# Substitutions in a nanobody against a DUF6876 domain-containing protein

The target is a DUF6876 domain-containing protein from Flavobacteriaceae: MNTERIRHELAGFQATGQLYRYPYFNFIYTDGIKLMAELCKADWLVTDSAIQAMDLMKQSAFVTIDLFKEGDTAKIDYSDGNGNILHRQGYSFTDFPLETFRMYFVNNTLLLPSEY

The starting nanobody, numbered sequentially rather than by an antibody scheme: QVQLQESGGGLVQAGGSLRLSCAASGTIVGRYNMGWYRQAPGKEREFVAAINRGGITNYADSVKGRFTISRDNAKNTVYLQMNSLKPEDTAVYYCAVDVYDESSGIFEVYWGQGTQVTVSS

Computed backbone of the complex, before any changes:
């Protein structure tokens, strides 16, 4: 599936009520996040972002997660949704297919903006 | 099936160091996260450290600066270097591997048997 198709499917995704538990850290993710991981082959992003955001909950009840790709590298900015950067994570290599991608973490749950 | 073998636990005096190892065997393929968790008597299991497939690490606040997680993907092995050990670090340390099942889209989690770390005062 190409990048344009992936963006289209994710941008329009609506919450269906199905939730999944990651047992080690006890975070929750939505079926939209599950779809993203399947389409992008990005299971690593689910666990990396949720685990980091759980650590950041002591600073903010709401965490915005923004991935930016530059060629084969990537950066993820974690913010409080008010313009304050809480954490930045770099990746020296990624095969993530999208140039930019946003998720939210709130109420111990990782979700798409379309599901918020 | 995935089998995990922890080693390196033992008795050490406060201020000492230990290095834990976890060797994974079985049908593990390279897109997986590895971590260490611990459980002290009468307490809930708690996160210690994790490392993703690309080498990005995350640590519990209680161990930052003292513990270092690393991995050797060729050996399917994760390590936890524990320095400046304190009595409150006494626990059974569990290696864990999460494996993403692409067919179901669900994470599967495999636990080790645990290795005892005891830090005497």
């Amino acid at each position: 599936m190409n990048t344009e198709r992936i963006r289209h499917e994710l941008a329009g995704f609506q919450a269906t009520g199905q939730l999944y538990r990651y047992p080690y850290f006890n975070f929750i993710y939505t079926d939209g996040i599950k779809l993203m991981a399947e389409l992008c082959k990005a299971d690593w992003l689910v666990t990396d972002s949720a685990i980091q955001a759980m650590d950041l909950m002591k600073q903010s009840a709401f965490v915005t997660i923004d991935l930016f790709k530059e060629g084969d590298t990537a950066k993820i900015d974690y913010s409080d949704g008010n313009g304050n950067i809480l954490h930045r994570q770099g990746y020296s290599f990624t095969d993530f297919p999208l140039e930019t991608f946003r998720m939210y973490f709130v109420n111990n749950t990782l979700l798409l903006p379309s599901e918020y | 099936q995935v089998q995990l073998q922890e080693s390196g636990g033992g008795l050490v005096q406060a201020g000492g160091s230990l290095r834990l190892s976890c060797a994974a065997s079985g049908t593990i393929v390279g897109r997986y996260n590895m971590g260490w968790y611990r459980q002290a008597p009468g307490k809930e299991r708690e996160f210690v450290a994790a490392i993703n497939r690309g080498g990005i690490t995350n640590y519990a606040d209680s161990v930052k600066g003292r513990f270092t997680i690393s991995r050797d993907n060729a050996k399917n092995t994760v390590y936890l270097q524990m320095n400046s050990l304190k009595p409150e670090d006494t626990a059974v340390y569990y290696c864990a591997v999460d494996v993403y099942d692409e067919s179901s889209g669900i994470f599967e989690v495999y636990w080790g048997q645990g290795t005892q770390v005891t830090v005497s005062s």

All structures and outcomes here are computed, not measured, with each effect judged at the modelled interface.

## What do I56→R and D98→M do together?

In the nanobody, I56 of CDR2 rests against target Y91, while D98 of CDR3 hydrogen-bonds to target Y22 and touches Y22 and Y24. The pair is predicted to impair binding severely. No reliable complex emerges, and the loss cannot be assigned to either substitution. The starting design remains the parent sequence.

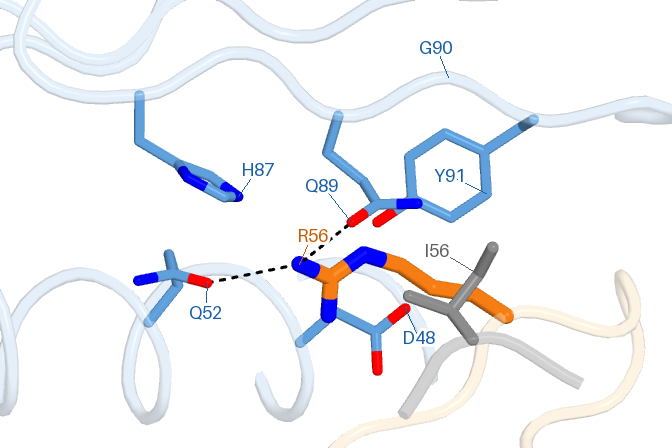
I56→R near target D48, Q52 and Y91, with the old side chain gray, the new one orange and target residues blue. Dashes in these pictures mark polar contacts in a single prediction; only those that persist from model to model count as bonds in the text.

## How does V109→I fare?

V109, in CDR3, lies against target P23 and Y24. Isoleucine is predicted to improve binding, and this design becomes the parent sequence. It keeps both contacts, and nanobody N33, F47 and A50 now reach target Y24, although nanobody N52 loses its hydrogen bond to target D48. The extra carbon may help the nanobody settle around the tyrosine's loop.

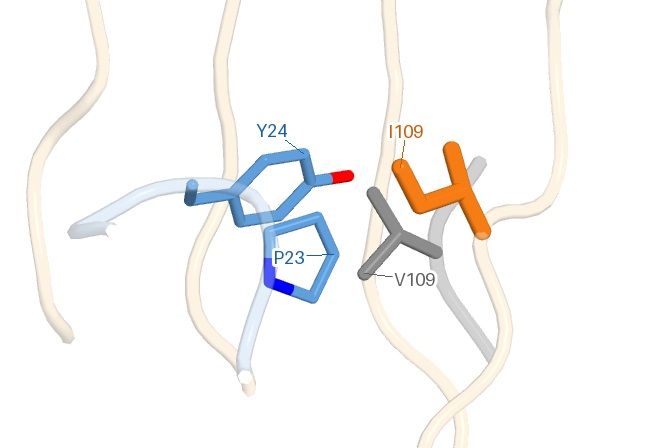
V109→I beside target P23 and Y24.

## What follows from D98→G with Y100→P?

D98 hydrogen-bonds to target Y22 and, through a backbone contact, Y24. Its CDR3 neighbor Y100 leans on target D43. By the model, this design is far less likely to bind, and it has no dependable pose. Glycine removes a side chain and proline restricts the backbone, so either could disrupt the loop.

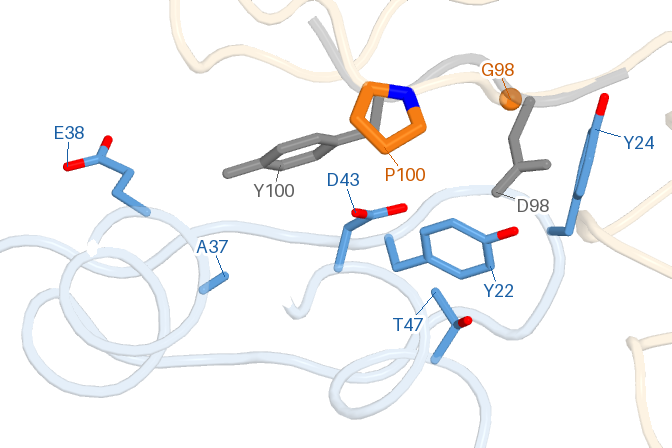
D98→G and Y100→P, laid onto the parent's pose, near target Y22, Y24 and D43.

## What happens with V97→I and F107→L?

Within CDR3, V97 makes a backbone hydrogen bond to target Y24, and F107 nestles among target Y22, Y29, D43, V46 and T47. The combination is predicted to be strongly deleterious. The model cannot place the nanobody with confidence. Leucine may underfill the ring's pocket, but this design does not separate the two substitutions.

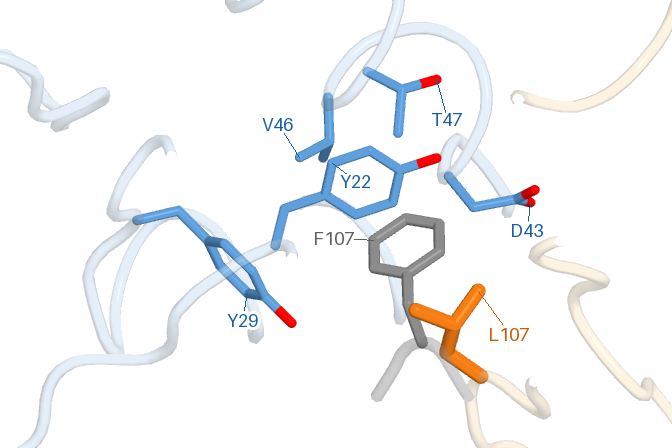
F107→L, laid onto the parent's pose, among target Y22, Y29, D43, V46 and T47.

## What is the effect of Y32→P with I106→E?

Y32 of CDR1 has no lasting target contact, whereas I106 of CDR3 sits against target Y20. Together the substitutions are predicted to diminish binding sharply, leaving no credible pose. Proline might distort CDR1, or glutamate might be a poor partner for the aromatic ring.

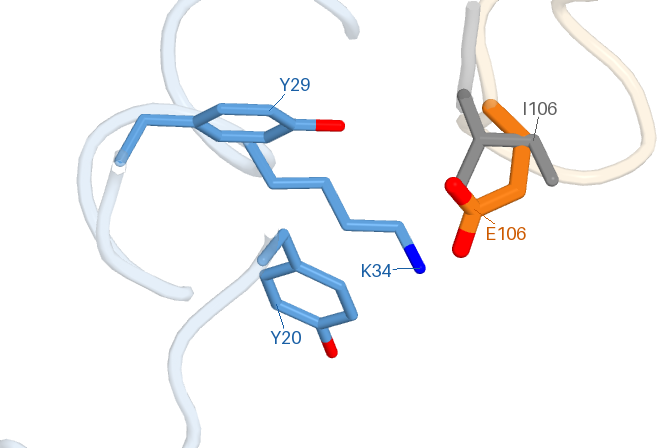
I106→E near target Y20, Y29 and K34.

## How do V97→T and D98→M affect the design?

Both original residues form backbone hydrogen bonds with target Y24, and D98 also bonds to target Y22. This pair is predicted to impair binding greatly. T97 has no consistent contact, M98 touches target Y22 and P23 without hydrogen bonding, and nanobody N33 leaves target Y24. The lost hydrogen bonds are a plausible cause, though neither substitution is tested alone.

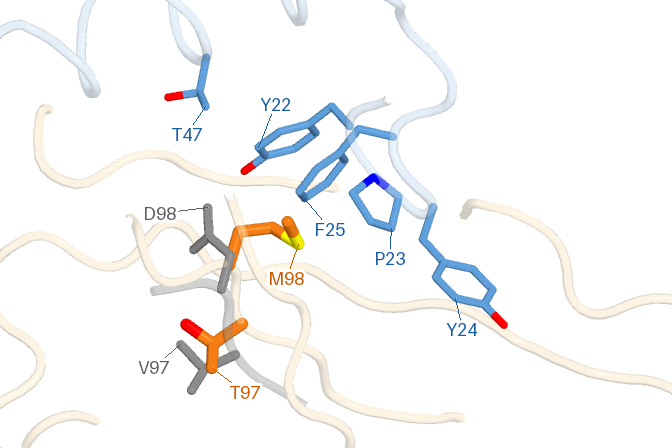
V97→T and D98→M near target Y22, P23 and Y24.

## What does Y100→R do?

The ring of Y100 lies against target D43. With arginine there, binding is much less likely by the model, which finds no convincing complex. Although the nearby target residues include acids, this spot seems to suit a flat ring better than a flexible, charged chain.

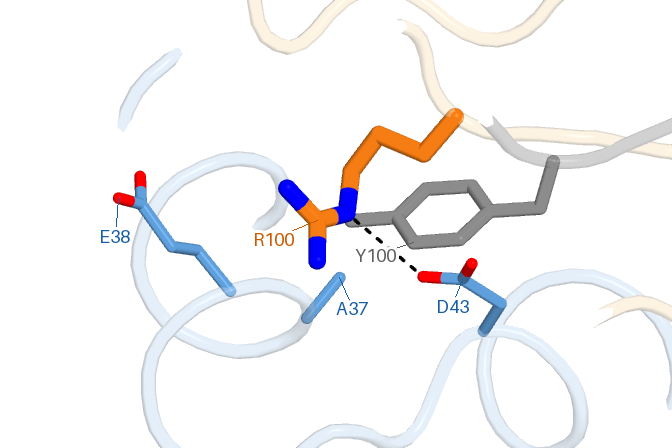
Y100→R near target A37, E38 and D43.

## How does the interface respond to G105→R?

G105, in CDR3, only grazes target Y29, K34 and E38. Arginine is predicted to be highly deleterious. It forms a salt bridge with target E38 but also presses against the positively charged K34, and nanobody N33 loses contact with target Y24. Repulsion and added bulk probably outweigh the new bridge.

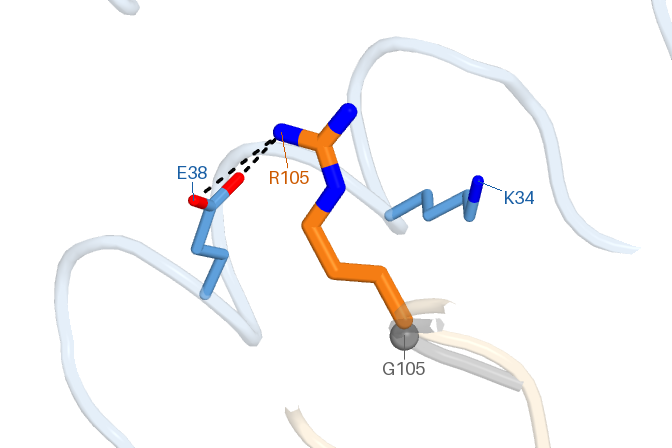
G105→R beside target K34 and E38.

## What comes of D98→N?

D98 touches target Y22 and Y24 and hydrogen-bonds to both. The similarly shaped but uncharged asparagine is predicted to diminish binding. It keeps the packing and the bond to target Y22, but the backbone bond to Y24 disappears. Aspartate's charged group may be a better hydrogen-bond acceptor here, or may hold the loop in a better shape.

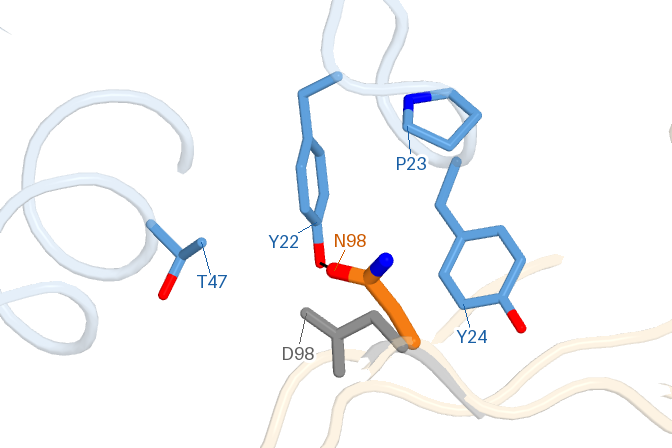
D98→N near target Y22, P23, Y24 and T47.

## Where does I109→Y lead?

I109 meets target P23 and Y24. Tyrosine is predicted to impair binding heavily, and no trustworthy pose results. Since isoleucine outperforms valine in the model, the site appears to have room for one more carbon but not for a large ring with a hydroxyl.

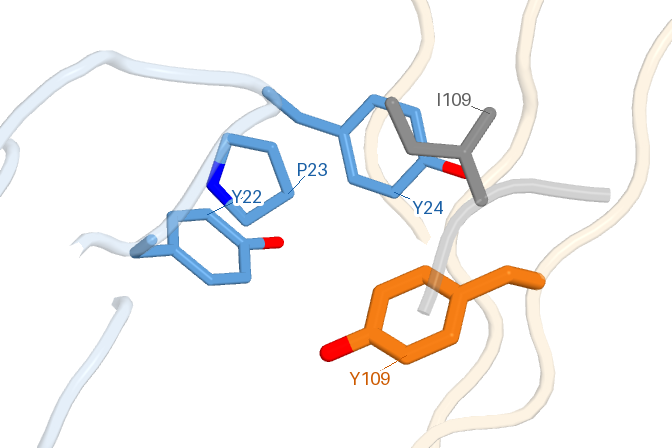
I109→Y beside target Y22, P23 and Y24.

## What do Y100→F and E102→Y do together?

Y100 contacts target D43, while E102, also in CDR3, has no stable partner in the parent sequence. The pair is predicted to boost binding and is carried forward as the new parent sequence.

F100 spreads across target A37, E38 and D43, and Y102 lies along target K41 and hydrogen-bonds to D43. Nanobody R53 gains contact with target D48 and G105 gains a backbone hydrogen bond to target Y29, while I109 lets go of target Y24. Broader aromatic coverage and one less negative charge near target acids may both help, but the credit cannot be divided.

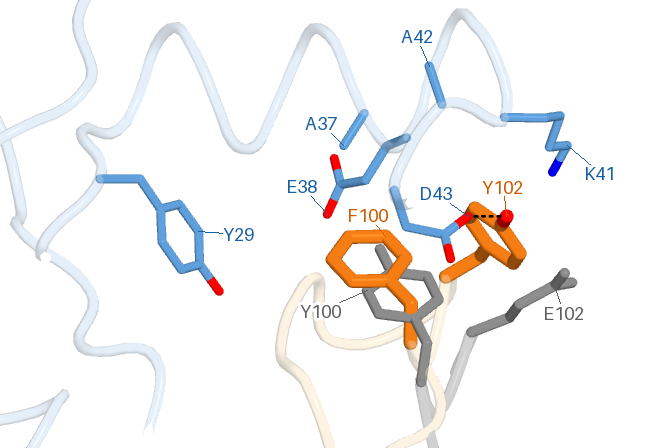
Y100→F and E102→Y near target A37, E38, K41 and D43.

## What happens with F107→N?

F107 fills the hollow lined by target Y22, Y29, D43, V46 and T47. Asparagine makes the nanobody far less likely to bind, by the model, and its placement becomes uncertain. As in the earlier design containing leucine here, a smaller side chain probably cannot replace the ring's packing.

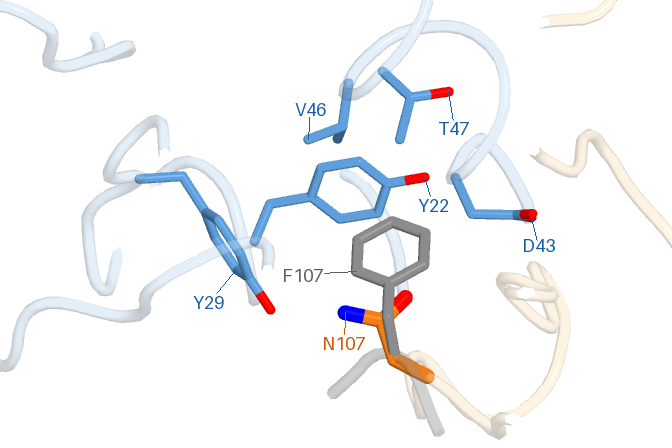
F107→N, laid onto the parent's pose, among target Y22, Y29, D43, V46 and T47.

## How does E108→T fare?

E108, in CDR3, makes no sustained contact with the target. The substitution is predicted to be neutral, and the parent sequence stays unchanged. Threonine finds no regular partner either, which suggests that this side chain contributes little to the interface.

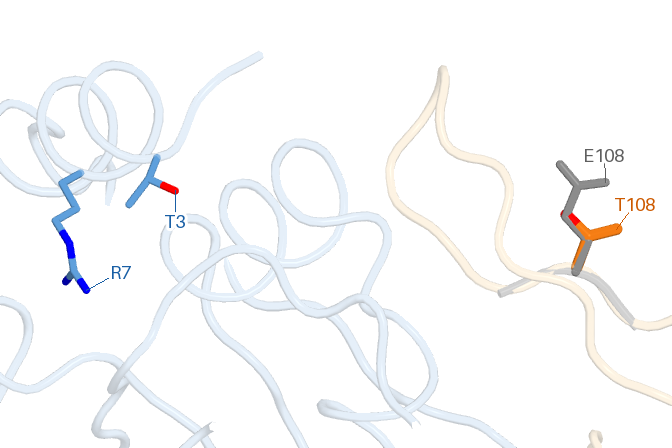
E108→T with target T3 and R7.

## What is the effect of I106→V?

I106 rests on target Y20. Valine is predicted to leave binding essentially unchanged and is not adopted. It reaches the same ring, so a slightly shorter hydrophobic side chain appears sufficient.

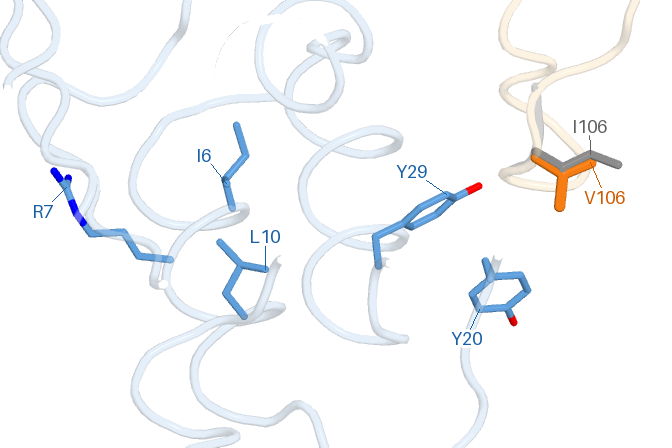
I106→V near target L10, Y20 and Y29.

## What follows from D98→V with F100→Y?

D98 hydrogen-bonds to target Y22 and touches Y24, while F100 covers target A37, E38 and D43. The combination is predicted to diminish binding substantially.

V98 touches target Y22 and P23 with no hydrogen bond, and Y100 misses target E38. Nanobody N33 loses its bond to target T47, and N52 and R53 slip away from target F25 and D48, respectively, although I109 regains target Y24. Losing aspartate is the likelier cause, since earlier parent sequences tolerate Y100, but the two effects are not separated.

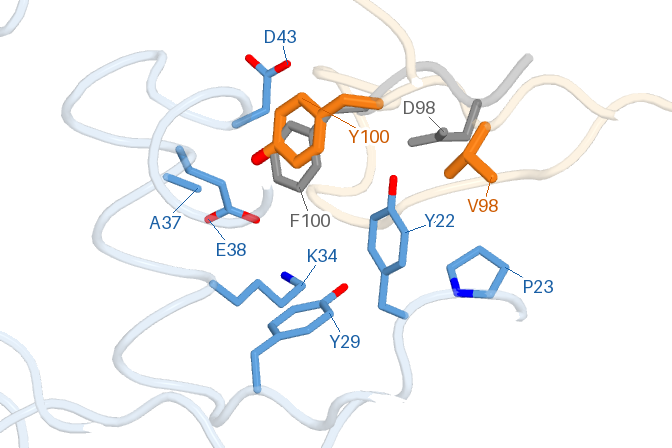
D98→V and F100→Y near target Y22, P23, A37, E38 and D43.

## What does V97→F do?

V97 engages target Y24 through a backbone hydrogen bond. Phenylalanine is predicted to be beneficial, and this design becomes the parent sequence. F97 keeps that bond and adds no target contact, while nanobody A96 loses its contacts with target Y24 and R53 packs less against target D48. The contacts do not explain the gain.

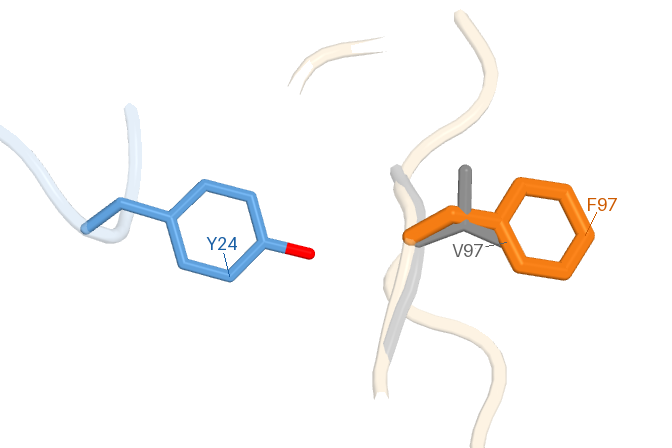
V97→F beside target Y24.

## How does the interface respond to N58→Y?

N58, in CDR2, hydrogen-bonds to the backbone of target Y24 and touches F25. Tyrosine is predicted to impair binding markedly, so it is not kept. It contacts target F25 and M54 but gives up the hydrogen bond, which the added packing apparently cannot replace.

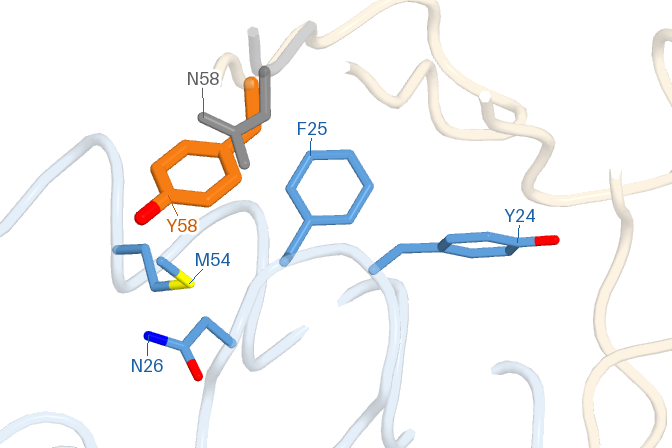
N58→Y near target Y24, F25 and M54.

## What does this target want from a binder?

The best design carries V97→F, Y100→F, E102→Y and V109→I. It has a confidently modelled interface and is predicted to be far more likely to bind than the starting nanobody.

Its sequence is: QVQLQESGGGLVQAGGSLRLSCAASGTIVGRYNMGWYRQAPGKEREFVAAINRGGITNYADSVKGRFTISRDNAKNTVYLQMNSLKPEDTAVYYCAFDVFDYSSGIFEIYWGQGTQVTVSS

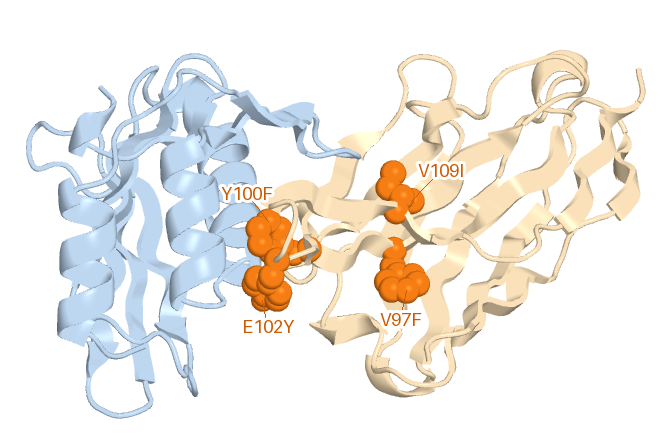
The final complex, with the target pale blue, the nanobody pale orange and the substituted side chains as orange spheres.

The predictions favor a binder that wraps target residues Y22 to F25. Nanobody Y37, F47 and A50 supply packing there, while N33, N58 and D98 supply hydrogen bonds. Every design replacing D98 fares worse in the model, even with asparagine. Position 109 suits a medium hydrophobic side chain against target P23, and phenylalanine is favored at 97 for reasons that remain unclear.

The predictions also favor aromatic rings along the rest of CDR3: F107 in the pocket of target Y22, Y29, D43, V46 and T47, and F100 with Y102 over target A37, E38, K41 and D43. Either isoleucine or valine serves at 106 against target Y20, and 108 tolerates threonine.

What they disfavor is a small polar residue at 107, tyrosine at 58 or 109, and arginine at 100 or 105. A nearby target acid is not reason enough to add a positive charge, especially with a target lysine beside it.